# A minibinder against a Fusobacterium MarR family regulator

## The starting design

The starting design is an 81-residue minibinder against a MarR family winged helix-turn-helix transcriptional regulator from Fusobacterium. All structures and binding outcomes here come from computation, and none from measurement.

Target sequence: MKRNYILLESIIKSSKNLKDHLTTIFREFDLGMTEFGLLEAIHTLGPQPIQILAKRILITSGSMTYTVNQLINKGYIERKVFQLDNRVFFLHLTEKGKEHFEKILLKHDNFLNNFFSEFTEEEKVLISRLLRKLF

Starting binder: QDFFDENDDVGTPEEIKEQMLWNLRQFKRRAKKIKEKGIDFDEFGHSYDDYMDEAKALAELALELFKDEEDQKLILEVLNQ

Predicted structure:
């Protein structure tokens, strides 16, 4: 019983601390957390239907629509609409979006290296495996 | 063809089908690599099950869009490889 409460507190506090730092980094590049997640998904997977990208980043359809519109307005992504059904479209990174994402990724990766620097590689593997059991 | 917003590109049926099949094969290849290496996660932090879930979702969408019997068979063949 008491160990479960310690685990609960540890997960919540560490997640909040990590998210707060990442939010600060992304804000320097005019991005929200979900916007970065969407850019990363498109960069990793290439052009995909919006339904596949939404599944990867685990957000609601309403939040996804807002995020897509924000990134289109910023010029970082564009749509490619299916000729036979206008409700179906793929999201693509623009050249501006790719360049912007790659700048952020360098700072993001450097931050993560420092943030987790007190863990050995073996500890990172173990923690990742244990936490994966929860989702 | 309907007139679209000038900011939107248009994908033909063949272009969209080809992209979806390529994506489906990509998900399958990444899942297979994870299984062959005996690891839990690849370099992008995704598991075998994550890629298989993405592959199934993409195949379901493709089956909805491309109703021809030949397309249906090809999509299912790639998914089940």
């Amino acid at each position: 019983m008491k160990r479960n409460y310690i685990l609960l507190e540890s997960i919540i506090k560490s997640s909040k601390n990590l998210k707060d730092h990442l939010t600060t980094i992304f804000r320097e590049f005019d991005l929200g957390m979900t916007e970065f997640g969407l850019l990363e998904a498109i960069h990793t997977l290439g052009p995909q239907p919006i339904q596949i990208l939404a599944k990867r980043i685990l957000i609601t359809s309403g939040s996804m629509t807002y995020t897509v519109n924000q990134l289109i307005n910023k010029g970082y992504i564009e749509r490619k609409v299916f000729q036979l059904d206008n409700r179906v479209f793929f999201l693509h990174l623009t050249e501006k979006g790719k360049e912007h994402f790659e700048k952020i990724l360098l700072k993001h990766d450097n931050f993560l290296n420092n943030f987790f620097s007190e863990f050995t590689e073996e500890e990172k593997v173990l923690i990742s495996r244990l936490l994966r059991k929860l989702f | 063809q309907d007139f679209f917003d000038e900011n939107d590109d248009v994908g033909t049926p063949e272009e969209i089908k080809e992209q979806m099949l390529w994506n489906l094969r990509q998900f399958k290849r990444r899942a297979k690599k994870i299984k062959e290496k005996g690891i839990d996660f690849d370099e992008f932090g995704h598991s075998y099950d994550d890629y298989m879930d993405e592959a199934k979702a993409l195949a379901e969408l493709a089956l909805e869009l491309f109703k021809d019997e030949e397309d249906q068979k090809l999509i299912l063949e790639v998914l089940n490889q």

The binder's N-terminal loop pairs backbone to backbone with the target strand around Val81. Helix 1 runs from the target's Phe82 and Phe90 toward its Leu45 and Ile52. The following loop reaches target Thr44, Arg56, Arg129 and Arg132, and helix 2 returns past target Lys55 and Pro49 to Phe82.

Each mutant carries substitutions in the binder and is compared with the parent sequence, the best design up to that point.

## Helix 1 and neighboring contacts

The first mutant changes Asp8 to Met and Asn23 to Asp. Asp8 forms a salt bridge with target Arg79 and rests on Val81, while Asn23 hydrogen bonds to target Gln48 and the Pro47 backbone. Placed in the parent sequence, the pair seems highly unfavorable to predicted binding. No reliable complex emerges. Aspartate cannot donate a hydrogen bond to a backbone carbonyl as asparagine can, which may matter, though the substitutions cannot be separated.

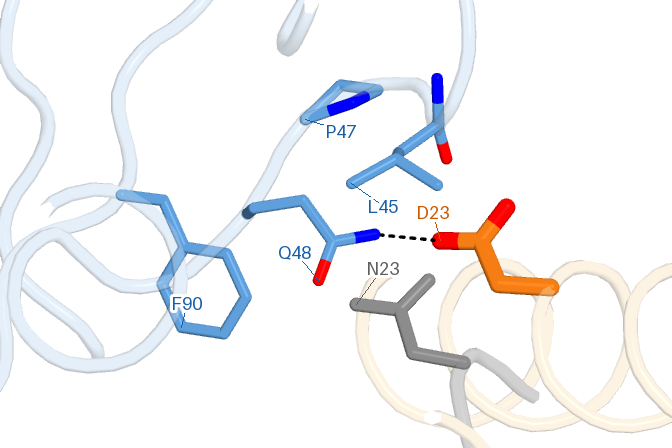
Asn23 to Asp near target Leu45, Pro47, Gln48 and Phe90, with the old side chain gray, the new one orange and target residues blue. Dashes in these pictures mark polar contacts in a single prediction; a bond that most other predictions lack is treated as absent in the text.

Next come Ile16 to Lys and Phe27 to Ala. Ile16 lies against the target's Phe82 and Phe90, and Phe27 against its Leu45 and Ile52. Swapped into the parent sequence, these changes severely impair modelled binding. The binder's placement becomes uncertain, plausibly because one hydrophobic patch receives a charge while the other loses its cover.

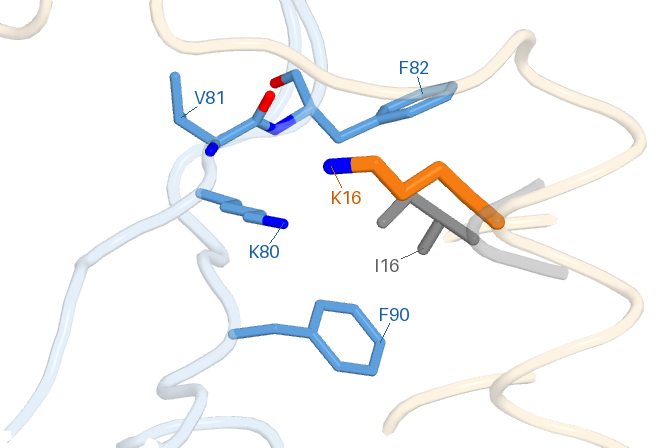
Ile16 to Lys beside target Lys80, Val81, Phe82 and Phe90.

Another mutant combines Pro13 to Asn with Leu65 to Phe. Pro13 touches target Phe82, Gln83 and Leu84, and Leu65 touches target Phe82 and Val88. Its predicted binding underperforms the parent sequence. Asn13 loses Gln83, while Phe65 keeps the leucine's partners and adds target Asp85. Losing a rigid proline early in helix 1 could be the cost, but neither change is isolated.

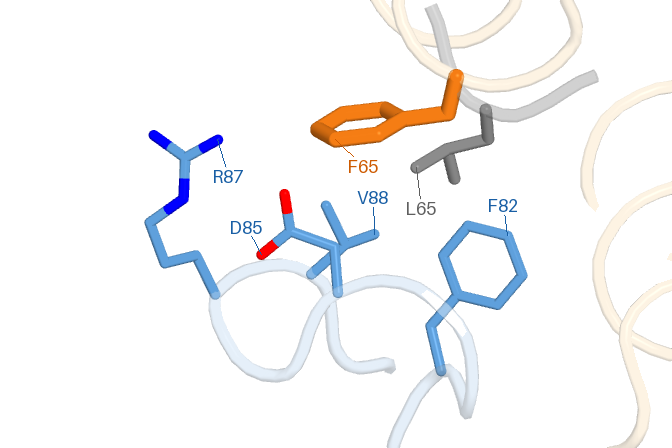
Leu65 to Phe with target Phe82, Asp85, Arg87 and Val88.

Gln26 to Phe replaces a side chain that hydrogen bonds to the backbone of target Leu45. The substitution appears strongly unfavorable to computed binding. With no dependable pose, the cause is unclear, although a bulky ring may fit poorly against this stretch of backbone.

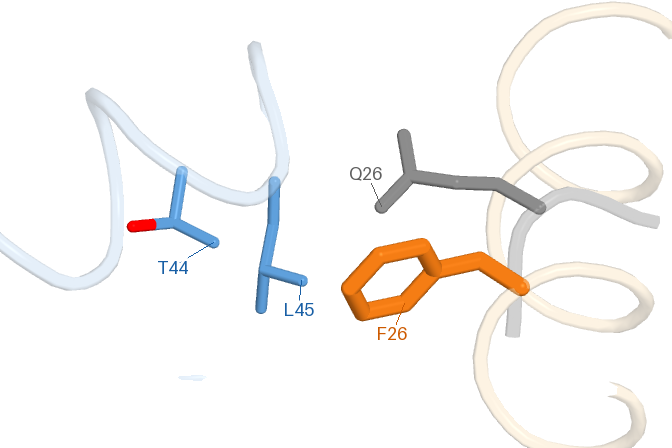
Gln26 to Phe near target Thr44 and Leu45.

Pro13 to Asp is paired with Leu58 to Ser, altering the proline on target residues 82 to 84 and a helix 2 leucine that covers target Pro49 and Ile52. The changes sharply weaken predicted binding. Asp13 loses Gln83, as the asparagine did, and Ser58 only grazes Ile52. Serine is probably too small and polar for this patch, though the proline's loss may contribute.

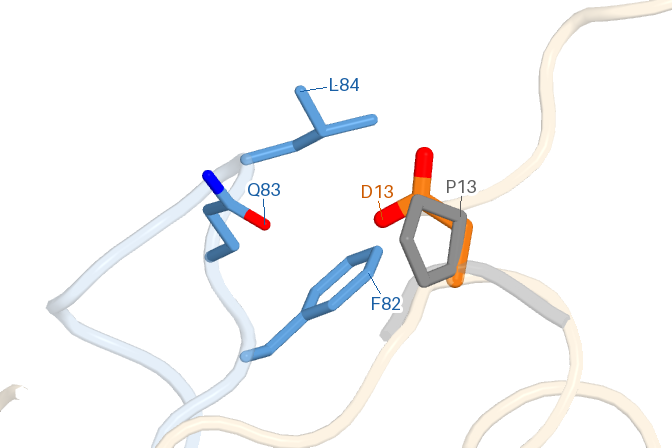
Pro13 to Asp beside target Phe82, Gln83 and Leu84.

Phe27 to Glu changes only the ring that rests on target Leu45 and Ile52. This mutant's modelled binding falls short of the parent sequence. Glu27 hydrogen bonds to target Gln48 but gives up the packing, and binder Ser47 loses its hydrogen bond to target Arg132. A polar bond seems a poor exchange for hydrophobic burial here.

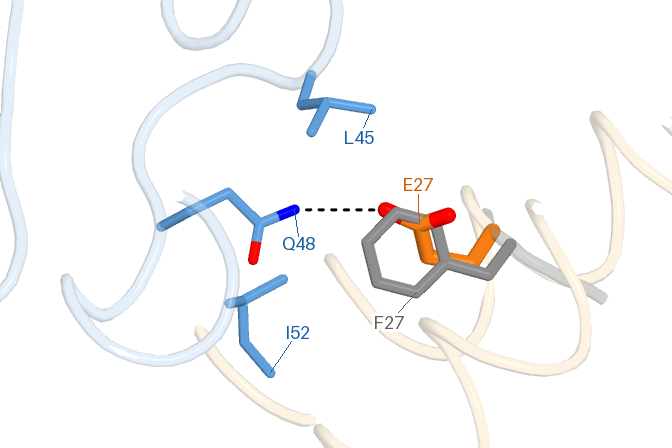
Phe27 to Glu among target Leu45, Gln48 and Ile52.

## Loop and helix side chains

Asp8 to Glu lengthens the acid that meets target Arg79 and Val81. It seems inconsequential for predicted binding. Glu8 keeps the salt bridge without touching Val81, suggesting that this packing adds little.

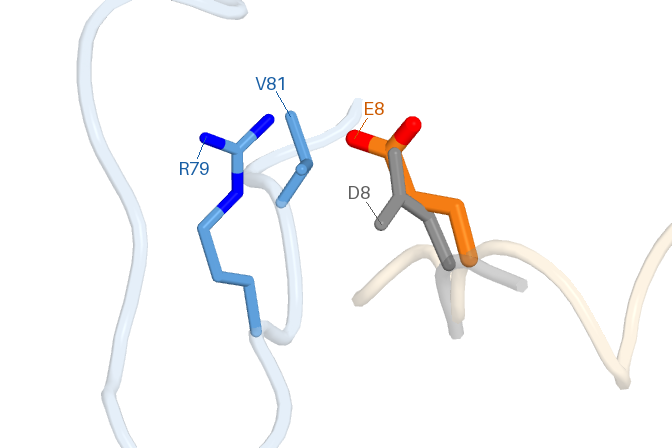
Asp8 to Glu with target Arg79 and Val81.

Phe44 to Tyr comes with Tyr51 to Leu. The binder's Phe44 sits on the target's Thr44, and Tyr51 brushes target Arg56. The swaps leave computed binding essentially unaltered. Both new residues repeat the old contacts, and binder Phe27 adds packing on target Gln48. The extra hydroxyl is apparently tolerated, and position 51 may be too peripheral to matter.

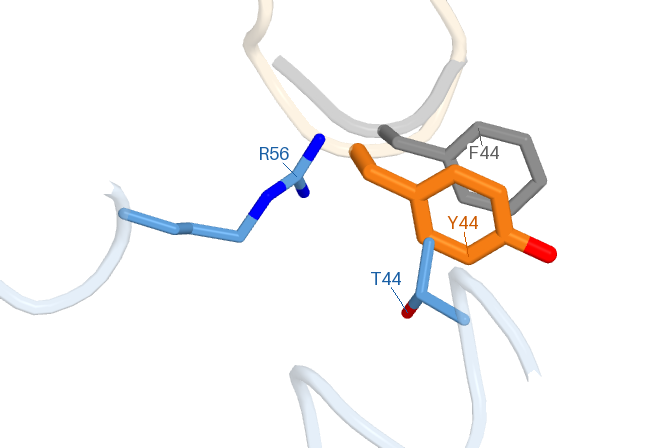
Phe44 to Tyr near target Thr44 and Arg56.

Gln19 to Phe and Phe27 to Pro alter residues that lie on target Phe90 and on target Leu45 and Ile52, respectively. The mutant's predicted binding trails the parent sequence by a wide margin. No trustworthy pose results. A mid-helix proline likely disrupts helix 1 as well as removing the ring, so little can be concluded about Phe19.

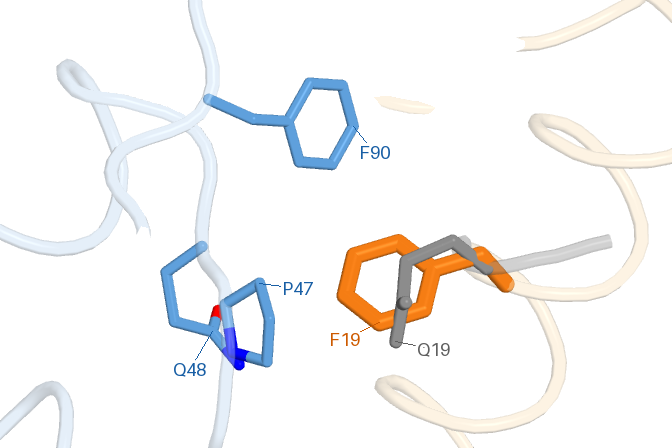
Gln19 to Phe near target Pro47, Gln48 and Phe90.

## Helix 2 and the surrounding surface

Met52 to Glu is combined with Glu54 to Phe. Met52 has no consistent target contact, whereas Glu54 forms a salt bridge with target Arg56. The pair appears favorable to predicted binding, and this mutant becomes the parent sequence. Glu52 also makes no lasting contact, but Phe54 packs against target Leu45, Lys55 and Arg56. Covering the leucine and the long stems of the basic side chains may outweigh an exposed salt bridge, although Glu52 could help indirectly.

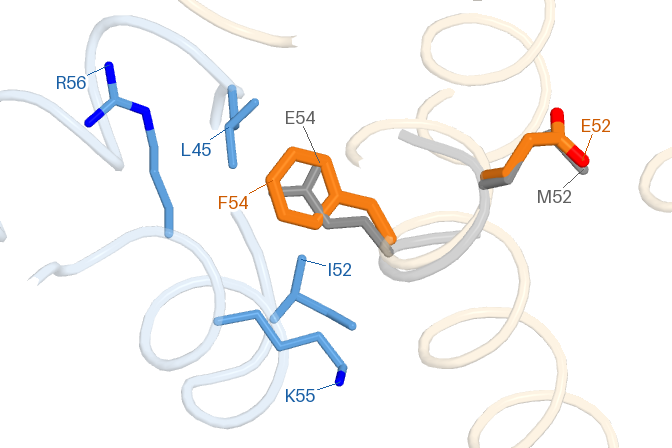
Glu54 to Phe and Met52 to Glu, with target Leu45, Ile52, Lys55 and Arg56.

The next mutant has Phe3 to Tyr and Leu65 to Trp. In the current parent's model, Phe3 contacts target Ile50, Thr65, Val68 and Phe89, and its backbone hydrogen bonds to Arg79. Binder Leu65 rests on target Phe82 and Val88. The changes make no clear difference to modelled binding. Tyr3 has no persistent contact, and Trp65 lies on target Pro49, Val88 and Phe90. Binder Gln19 and Leu61 gain packing while Pro13 and Met20 lose some, so the effects may cancel.

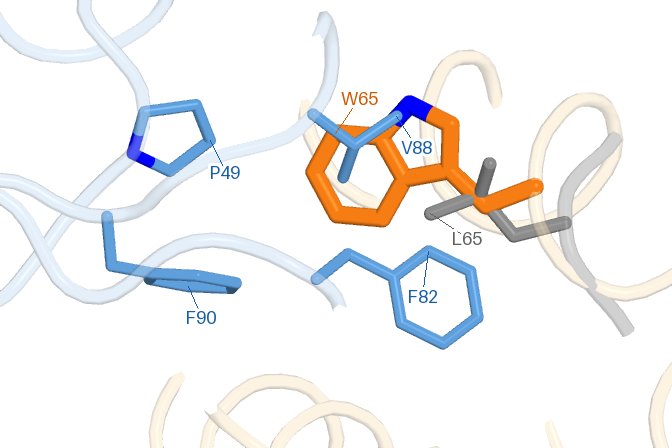
Leu65 to Trp among target Pro49, Phe82, Val88 and Phe90.

Asn23 to Pro accompanies Phe44 to Tyr, changing the hydrogen-bonding partner of target Pro47 and Gln48 and the ring on target Thr44. Predicted binding is far below that of the parent sequence. Tyr44 keeps its contact, but Pro23 hardly reaches either partner. Binder Gln26 also loses its bond to target Leu45, and Leu58 its packing on target Ile52. Since Tyr44 was tolerated earlier, the proline is the likelier cause, removing hydrogen bonds and straining the helix.

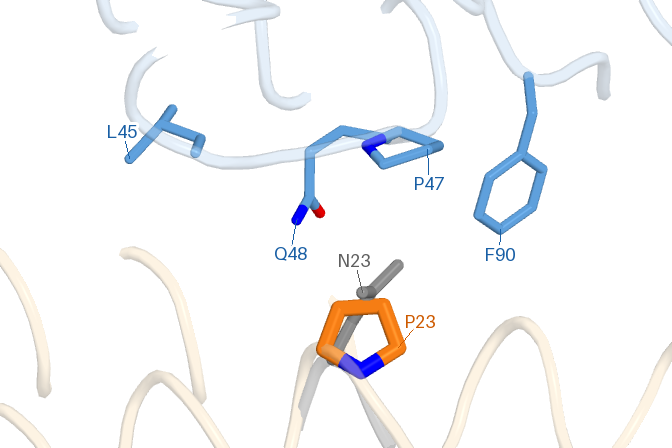
Asn23 to Pro near target Leu45, Pro47, Gln48 and Phe90.

Leu61 to Val shortens a side chain that sits on target Pro49. It seems unfavorable to computed binding. Val61 only skims target Pro49 and Gln51, so leucine's reach probably matters, perhaps along with its greater preference for helices.

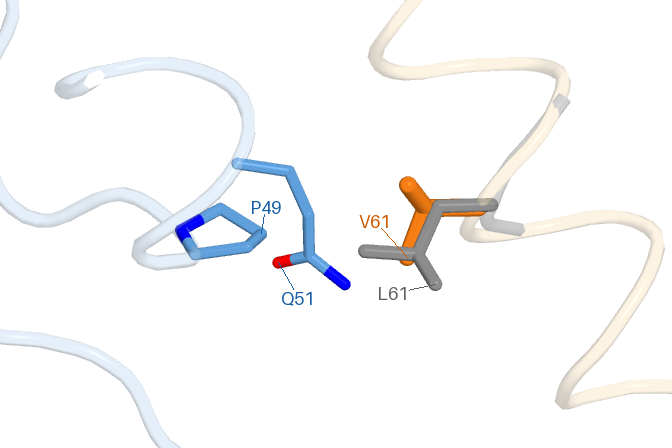
Leu61 to Val beside target Pro49 and Gln51.

## The binder's loops

Asp2 to Gln and Asp8 to Asn neutralize an acid that brushes target Asn69 and the one that meets target Arg79 and Val81. Together they leave predicted binding about where it was. Gln2 has no stable partner, Asn8 lightly touches target Lys80, and binder Asp9 stops packing on that lysine. The Arg79 salt bridge therefore looks dispensable.

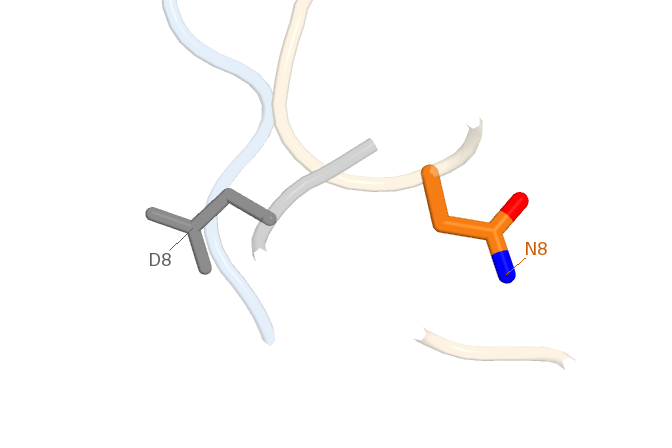
Asp8 to Asn, with the old binder laid onto the new pose and no target residue close enough to draw.

His46 to Leu replaces a residue that both hydrogen bonds to and packs against target Arg56. The mutant's modelled binding outperforms the parent sequence, which it replaces. Leu46 keeps the packing, and binder Phe54 now also reaches target Ile52. Leucine may suit the nonpolar cluster around Phe54 better than histidine does. Binder Gln26 loses its bond to target Leu45, so that bond's loss alone is unlikely to explain the earlier Phe26 result.

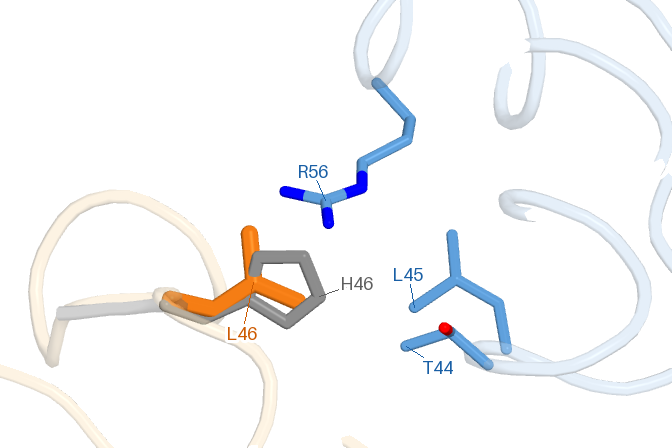
His46 to Leu with target Thr44, Leu45 and Arg56.

Glu6 to Lys is paired with Asp8 to Ser. Glu6 has no regular target contact, and Asp8 still meets target Arg79 and Val81. The pair seems favorable to predicted binding and is carried into the parent sequence. Lys6 grazes target Lys80, Ser8 makes a backbone hydrogen bond with it, and binder Phe4 settles on target Lys80, Phe90 and His92. Binder Asp9 loses its Arg79 backbone bond and Lys80 packing, and Glu15 loses its salt bridge to Lys80. The loop's rearrangement may explain the gain, but neither substitution can be credited alone.

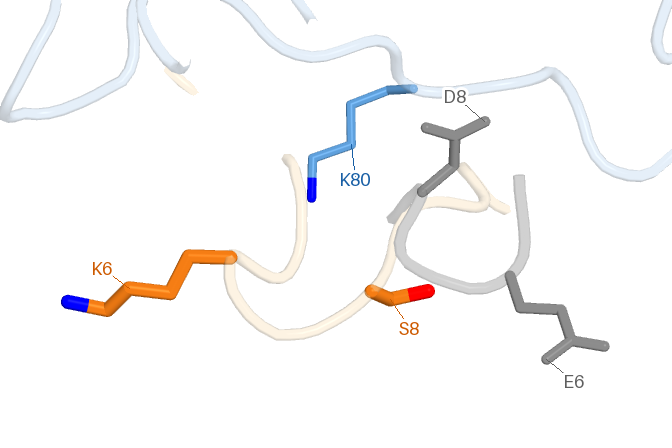
Asp8 to Ser and Glu6 to Lys near target Lys80, with the old binder laid onto the new pose.

Phe66 to Leu removes a ring that lies against target Phe82. Swapped into the parent sequence, it impairs computed binding. Leu66 makes no sustained contact, and binder Phe4 leaves target Lys80, Phe90 and His92 as Asp9 regains its earlier contacts. The aromatic pairing probably helps anchor this end, though the contacts do not explain why the N-terminal loop shifts.

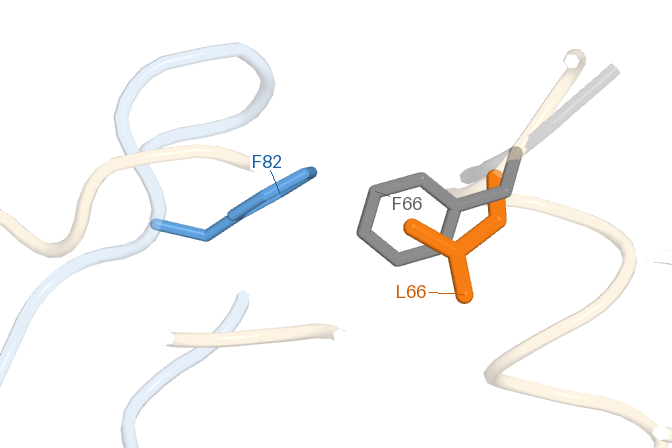
Phe66 to Leu beside target Phe82.

## The resulting complex

The best design carries Glu6 to Lys, Asp8 to Ser, His46 to Leu, Met52 to Glu and Glu54 to Phe. Its predicted binding is far better than the starting design's, and its interface is modelled with confidence.

Final binder: QDFFDKNSDVGTPEEIKEQMLWNLRQFKRRAKKIKEKGIDFDEFGLSYDDYEDFAKALAELALELFKDEEDQKLILEVLNQ

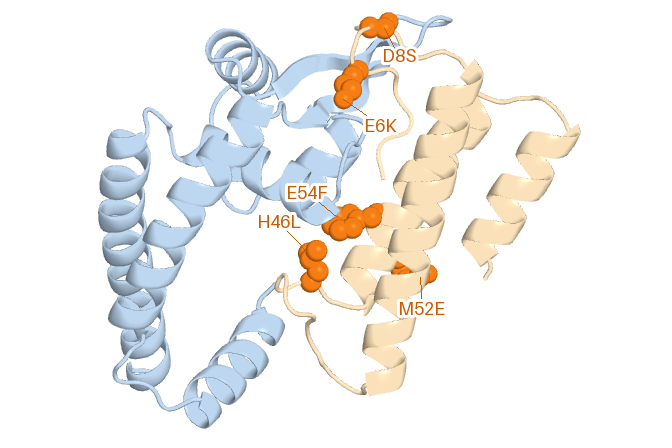
The whole final complex, with the target pale blue, the binder pale orange and side chains that differ from the start as orange spheres.

## What the target wants

The predictions favor substantial hydrophobic side chains over the target's Leu45, Pro49, Ile52 and the stems of Lys55 and Arg56. The binder supplies Phe27, Leu46, Phe54, Leu58 and Leu61, with the most direct support for positions 27, 46 and 61. Around target Phe82 and Phe90, they favor an aromatic ring at binder position 66 and, from paired substitutions only, keeping Pro13 and the nonpolar Ile16.

Among polar contacts, the predictions favor retaining binder Asn23 against target Pro47 and Gln48. The binder's backbone pairing with target Val81 and Gln83 persists, as do its Asp40 and Asp50 salt bridges to target Arg129 and Arg132, but none is tested directly. Salt bridges to target Arg56, Arg79 and Lys80 appear expendable, and binder position 8 accepts several polar residues.

The changes to avoid, by these predictions, are prolines in the middle of helix 1, phenylalanine at binder position 26, and smaller or charged side chains on the hydrophobic patches.